# Nanobody substitutions against an actinomycete DUF732 protein

The site on this DUF732 domain-containing protein from Actinomycetes poses a problem of mixed chemistry. Its helical surface puts aromatic and aliphatic side chains beside acidic and basic ones, so a binder must cover nonpolar surface without stranding a charge. The binder here is a 124-residue nanobody, numbered sequentially along its chain, as is the target. All structures and effects are model predictions, untested by experiment.

Target: MLKFSAAFAGLALAATCFSPSAFAGESEYLARLDKAQVSHMSARDALSWGYLVCDKLRAGDSVPEVLTVLEDAGGFRRRHAGVIIGAAAYELCPDQYQNVMDWAHEQTHL

Starting nanobody: QVQLQESGGGLVQAGGSLKLSCTASGLDFDTYSMGWFRQIARKKREFVASISWDGGKTNYLDSVKGRFIISRDDAKNTLYLQMNSLKPEDTAVYYCAAFRLNTAARSALLYSYWGQGTQVTVSS

Substitutions always refer to the binder. Each design is built on and compared with the incumbent, the best design so far.

## Design 1: Y32Q, L109I, S112G, Y113G

Binder Y32, in CDR1, and Y113, in CDR3, both hydrogen-bond to target D55. Also in CDR3, the L109 backbone bonds to target K56, and S112 rests against D55 and K56. With these substitutions, the modelled complex seems far more loosely bound. No reliable pose emerges. Losing both tyrosines around D55 may be responsible, as may loosening the loop with glycines.

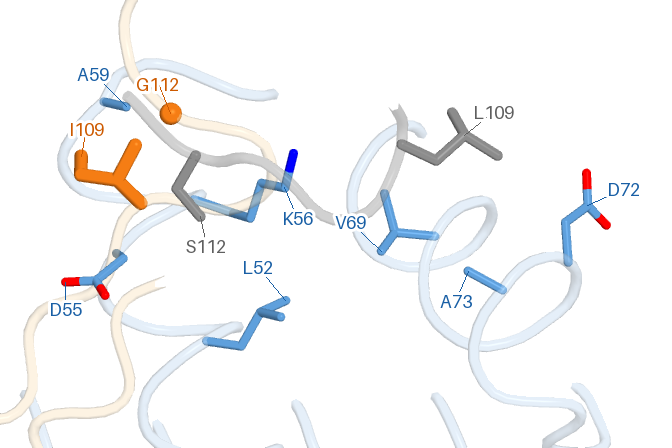
L109I and S112G overlaid on the incumbent's pose near target D55, K56 and V69, with old side chains gray, new ones orange and target residues blue. Here and below, any dashes link polar atoms that lie close in one sampled model; the description keeps to bonds found in a majority of the models.

## Design 2: W53F, L101G, L110W, S112N

Binder W53, in CDR2, grazes target S48. In CDR3, L101 lies against target S48, W49 and L52, L110 against W49 and A73, and S112 against D55 and K56. Given these changes, the nanobody will likely bind much worse. The model cannot place it confidently. Glycine may leave a nonpolar patch uncovered while tryptophan crowds its neighbor.

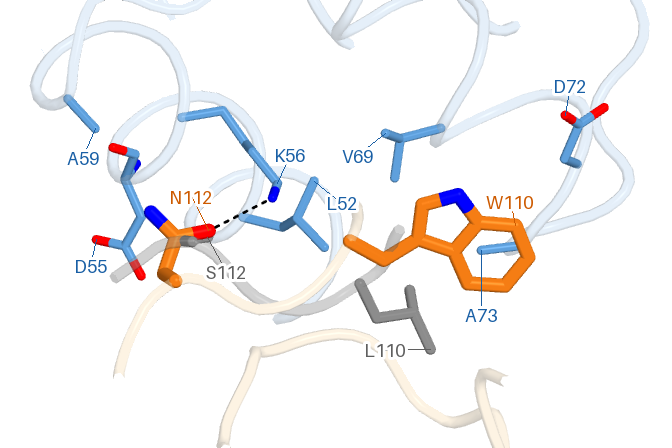
L110W and S112N near target L52, D55, K56 and A73.

## Design 3: Y32L, R100F, S112A, Y113M

Binder R100, in CDR3, packs against target Y51 and L52 and forms a salt bridge with D55, which Y32, S112 and Y113 also touch. Given these four substitutions, the model expects greatly diminished binding. The pose becomes uncertain. Every replacement is nonpolar, probably leaving the D55 carboxylate short of partners.

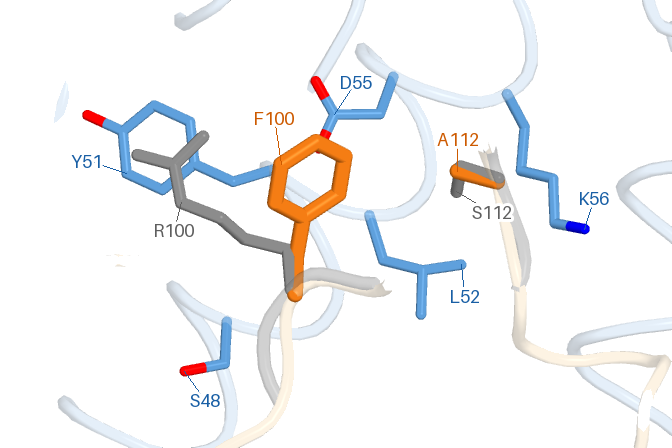
R100F and S112A overlaid on the incumbent's pose by target Y51, L52 and D55.

## Design 4: R100I

Here only binder R100 changes, the residue spanning target Y51, L52 and D55. The R100I mutation is predicted to compromise affinity severely, and no dependable pose remains. Short, branched and uncharged, isoleucine probably cannot match arginine's reach along Y51 or complement the nearby acid.

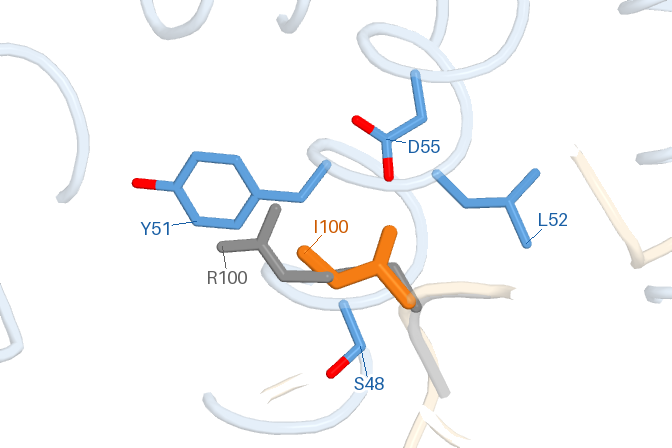
R100I beside target S48, Y51, L52 and D55.

## Design 5: F99T

Binder F99, at the base of CDR3, has no consistent contact with the target. With F99T, the modelled complex seems more tightly bound, and this design becomes the incumbent.

T99 only brushes target L52, but contacts shift elsewhere. Binder W53 and N102 now pack against target R44, and N102 hydrogen-bonds to D45. R100 gives up both its L52 contact and its D55 salt bridge. Removing the ring may let the loop settle differently. Since the prediction improves without that salt bridge, the bridge alone is unlikely to explain arginine's value.

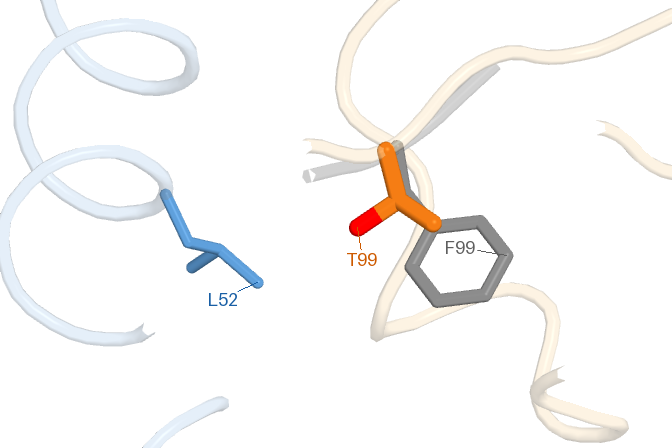
F99T beside target L52.

## Design 6: W53S

Binder W53 now leans on target R44. If the nanobody is given W53S, it will likely bind about as well as before, so the incumbent stays. Serine makes no lasting contact, and the bond from binder N102 to target D45 also disappears. Both interactions appear dispensable.

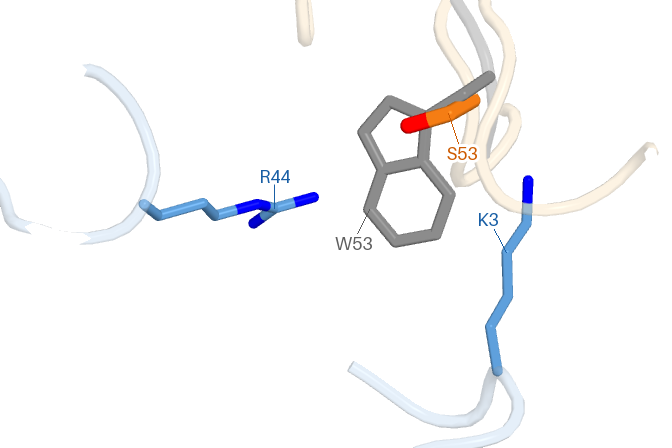
W53S near target K3 and R44.

## Design 7: W53S, N102D, L109A, S112A

Binder W53 and N102 touch target R44, and N102 also bonds to D45. L109 meets target K56 through its backbone, while S112 packs against D55 and K56. Given this set, the model expects improved binding, and all four substitutions carry forward.

S53 barely reaches R44, but D102 forms a salt bridge with it. A109 keeps the backbone bond and A112 keeps the packing, so a methyl group appears sufficient at each position. The new charge pair is a plausible source of the gain. W53S alone makes little difference, and the other substitutions are not isolated.

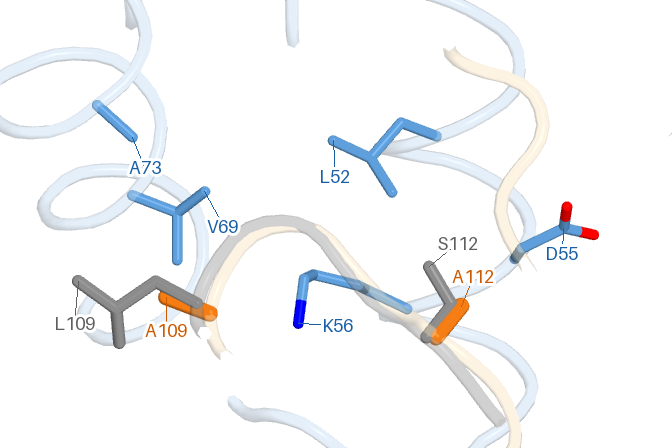
S112A and L109A near target D55, K56, V69 and A73.

## Design 8: Y32R, D102Y, L110S, Y113N

Binder Y32 and Y113 bond to target D55, D102 pairs with R44, and L110 covers W49 and A73. These mutations are predicted to compromise affinity heavily. No convincing pose is found, perhaps because the tyrosine bonds, the charge pair and a nonpolar contact are all disturbed together.

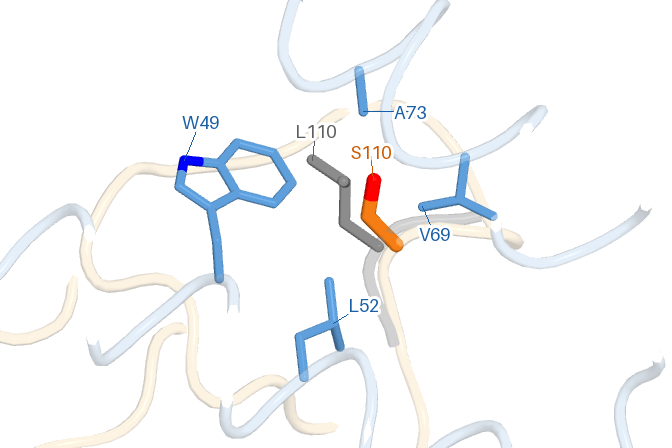
L110S near target W49, L52, V69 and A73.

## Design 9: R100Y

In the incumbent, binder R100 packs against target Y51. With R100Y, the modelled complex seems much more loosely bound, and the arginine stays.

Tyrosine still packs against Y51 and adds target S48, so the contacts do not explain the loss. Taken with R100I, the result suggests that arginine's flexibility or its positive charge near D55 matters even without a steady salt bridge.

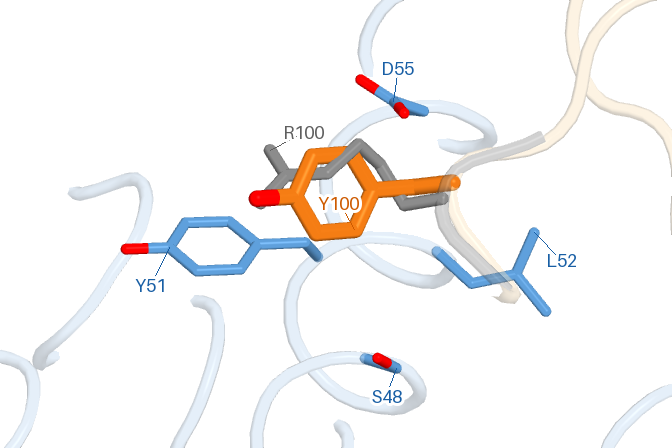
R100Y beside target S48, Y51, L52 and D55.

## Design 10: Y32R, S53Q, Y111R, Y113Q

Binder Y32 and Y113 share target D55, S53 grazes R44, and the backbone of Y111, in CDR3, bonds to K56. With this set, the nanobody will likely bind far worse. Its placement is unresolved. Arginine and glutamine can donate hydrogen bonds, but may not reproduce the tyrosines' packing around D55.

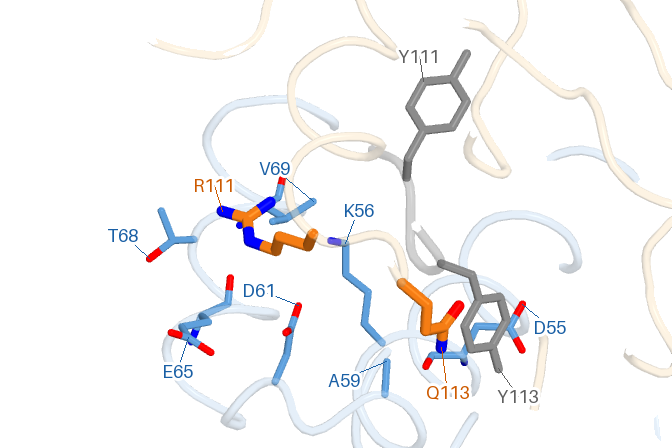
Y113Q and Y111R overlaid on the incumbent's pose near target D55, K56 and A59.

## Design 11: D28I, T31R, D54S, S107N

Binder D28 and T31 in CDR1, D54 in CDR2 and S107 in CDR3 make no persistent contact with the target. Given these substitutions, the model expects improved binding, and this becomes the incumbent.

N107 lightly touches target A73 and the others remain out of contact, which hardly accounts for the gain. Removing two acids and adding an arginine may suit a site containing D55, or the loops may be better supported. No single substitution can be credited.

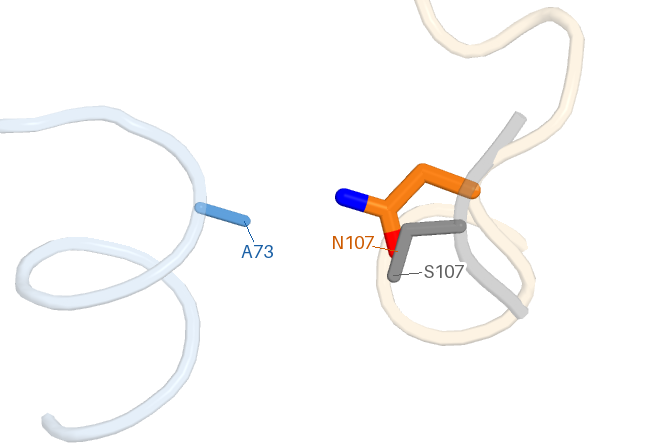
S107N beside target A73.

## Design 12: A109Y, L110W, A112W, Y113H

Binder A109 bonds to target K56 through its backbone, L110 packs against W49 and A73, A112 against D55 and K56, and Y113 against D55 and A59. These mutations are predicted to reduce affinity sharply. The model finds no secure pose. Three bulkier side chains may prevent this stretch of CDR3 from lying close to the helix.

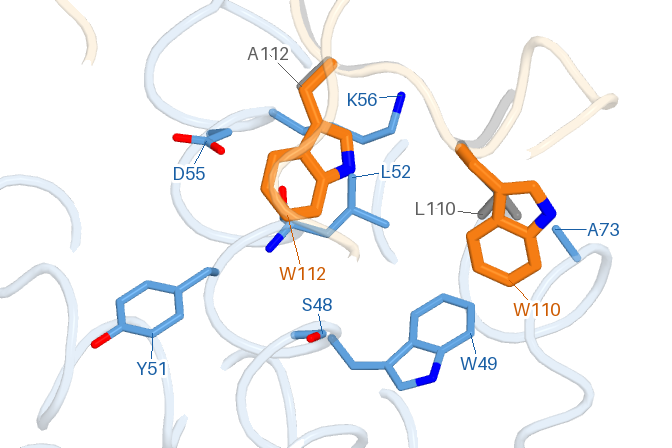
L110W and A112W overlaid on the incumbent's pose near target W49, D55, K56 and A73.

## Design 13: T99Y, R100K, L101R, Y113S

Binder T99 brushes target L52, R100 rests on Y51, L101 covers S48, W49 and L52, and Y113 bonds to D55. With these changes, the modelled complex seems far more loosely bound, with no trustworthy pose. A ring returns to position 99 and a charge lands on a largely nonpolar patch, either of which could hurt. Whether lysine alone could replace R100 remains open.

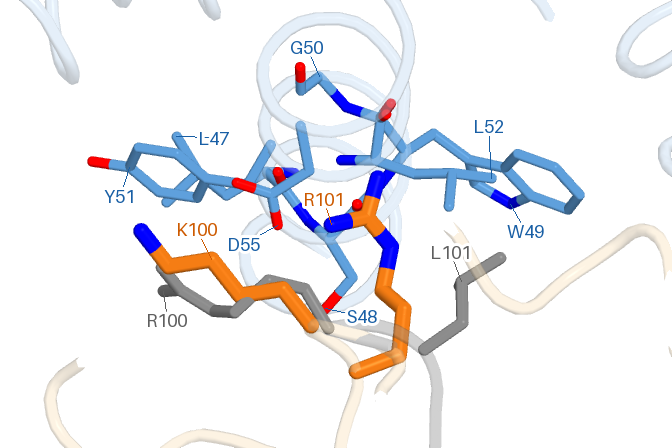
L101R and R100K overlaid on the incumbent's pose near target W49, Y51, L52 and D55.

## Design 14: Y111F

Binder Y111 hydrogen-bonds to target K56 through its backbone. If the nanobody is given Y111F, it will likely bind much as before, and the incumbent is kept. F111 makes the same bond, as expected for an interaction that does not use the tyrosine hydroxyl.

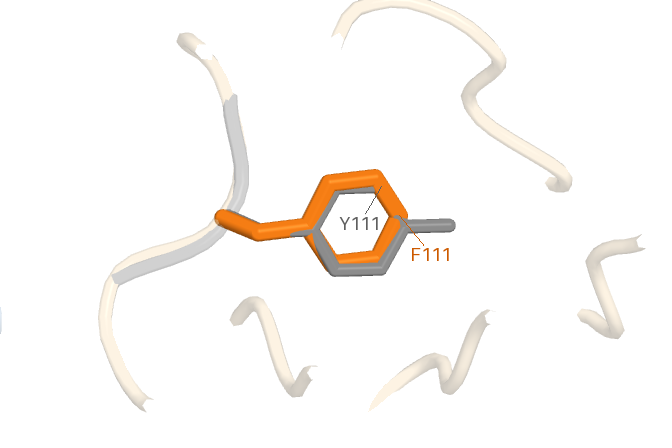
Y111F, with no target residue close enough to be drawn.

## Design 15: R100M, L101Y, A112R, Y113R

Binder R100 packs against target Y51, L101 against S48, W49 and L52, and both A112 and Y113 against D55. Given these replacements, the model expects greatly diminished binding and offers no firm pose. The new arginines could in principle pair with D55, but the one at 112 may be crowded or repelled by target K56.

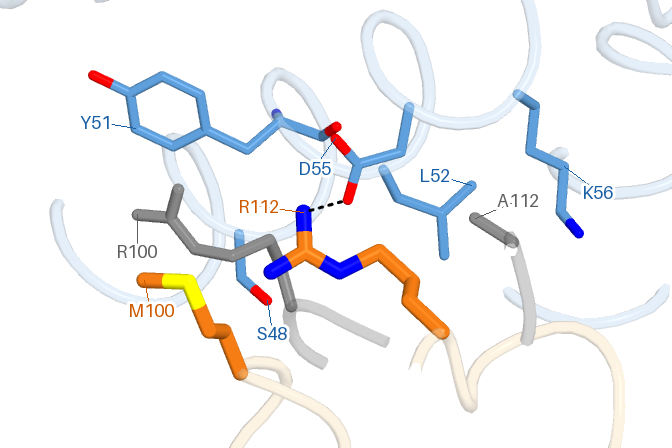
A112R and R100M near target Y51, L52, D55 and K56.

## Design 16: L101N, L110A, Y111R, A112G

Binder L101 and L110 both pack against target W49, Y111 makes its backbone bond to K56, and A112 sits against D55 and K56. These mutations are predicted to compromise affinity severely.

Here a pose survives. N101 touches the same residues as the leucine, R111 keeps the backbone bond, and binder A104 gains contact with W49. However, A110 only skims target L52, K56, V69 and A73, and G112 only skims D55, K56 and A59. Looser packing and a polar amide against nonpolar surface probably contribute to the loss.

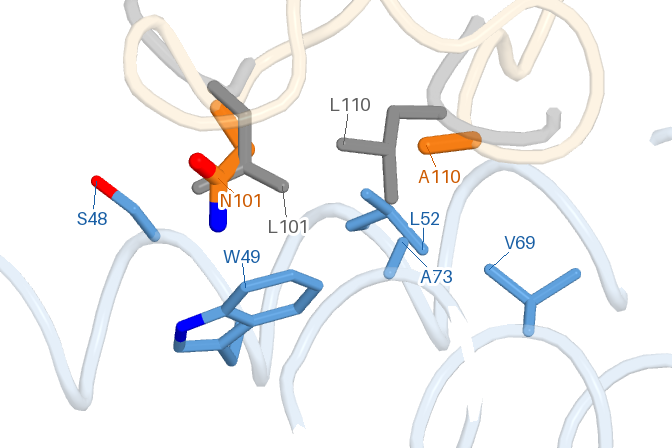
L101N and L110A near target W49, L52, V69 and A73.

## Design 17: Y32R, A109I, L110T, Y111F

Binder Y32 bonds to target D55, the A109 and Y111 backbones bond to K56, and L110 lies against W49 and A73. With this combination, the modelled complex seems much more loosely bound, and its pose is uncertain. Y111F is tolerated alone, so suspicion falls on losing Y32 or on the β-branched residues at 109 and 110, which could distort the backbone.

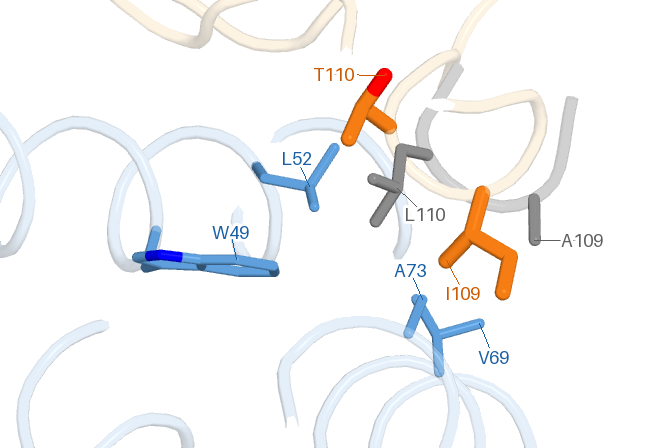
L110T and A109I overlaid on the incumbent's pose near target W49, V69 and A73.

## Design 18: Y32H, R100S, L101D, L110Y

Binder Y32 contacts target D55, R100 contacts Y51, and the two leucines meet W49. Given these substitutions, the nanobody will likely bind far worse. No pose is well supported. Burying an aspartate against W49 and L52 would probably be costly, though all four positions could contribute.

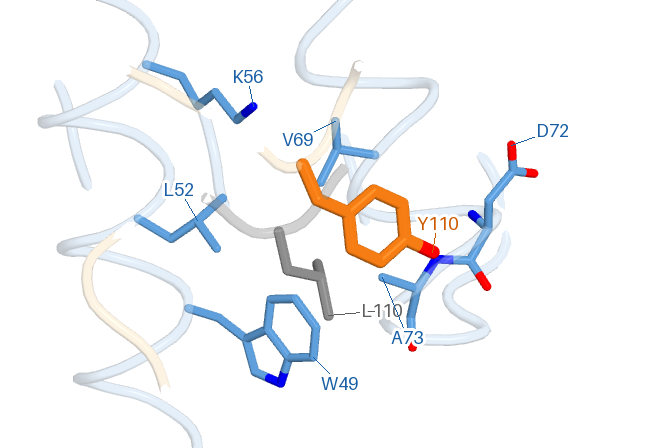
L110Y near target W49, L52, K56 and A73.

## What this target wants from a binder

The best overall is design 11, predicted to bind far better than the starting nanobody, with a confidently modelled interface. It carries D28I, T31R, W53S, D54S, F99T, N102D, S107N, L109A and S112A.

Final nanobody: QVQLQESGGGLVQAGGSLKLSCTASGLIFDRYSMGWFRQIARKKREFVASISSSGGKTNYLDSVKGRFIISRDDAKNTLYLQMNSLKPEDTAVYYCAATRLDTAARNAALYAYWGQGTQVTVSS

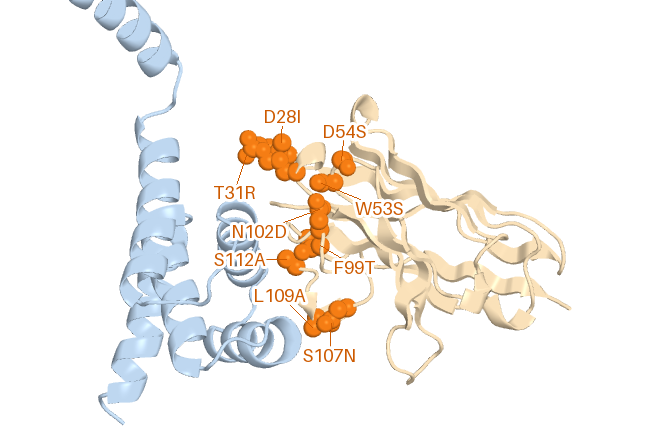
The final complex, with the target pale blue, the binder pale orange and side chains that differ from the start shown as orange spheres.

The predictions favor an interface carried mainly by CDR3, with help from binder Y32. Tyrosines at 32 and 113 both pack against and hydrogen-bond to target D55. Leucines at 101 and 110 cover the nonpolar surface around target W49, reaching L52 and A73 respectively. Every design that replaces any of these four fares much worse, although none is changed alone. The evidence is more direct for binder R100, against target Y51, where neither isoleucine nor tyrosine serves.

Target K56 is held by the binder backbone at 109 and 111. Alanine suffices at 109, either tyrosine or phenylalanine suits 111, and alanine fits against D55 and K56 at 112. Threonine is favored over phenylalanine at 99. Aspartate at 102 can pair with target R44, but that pair is not among the final model's main contacts.

The predictions argue against polar or charged residues in place of the leucines, glycine or large side chains at 112, and stripping D55 of its tyrosines. Each improvement keeps this core and comes from smaller side chains within CDR3 or changes at the margins of the interface.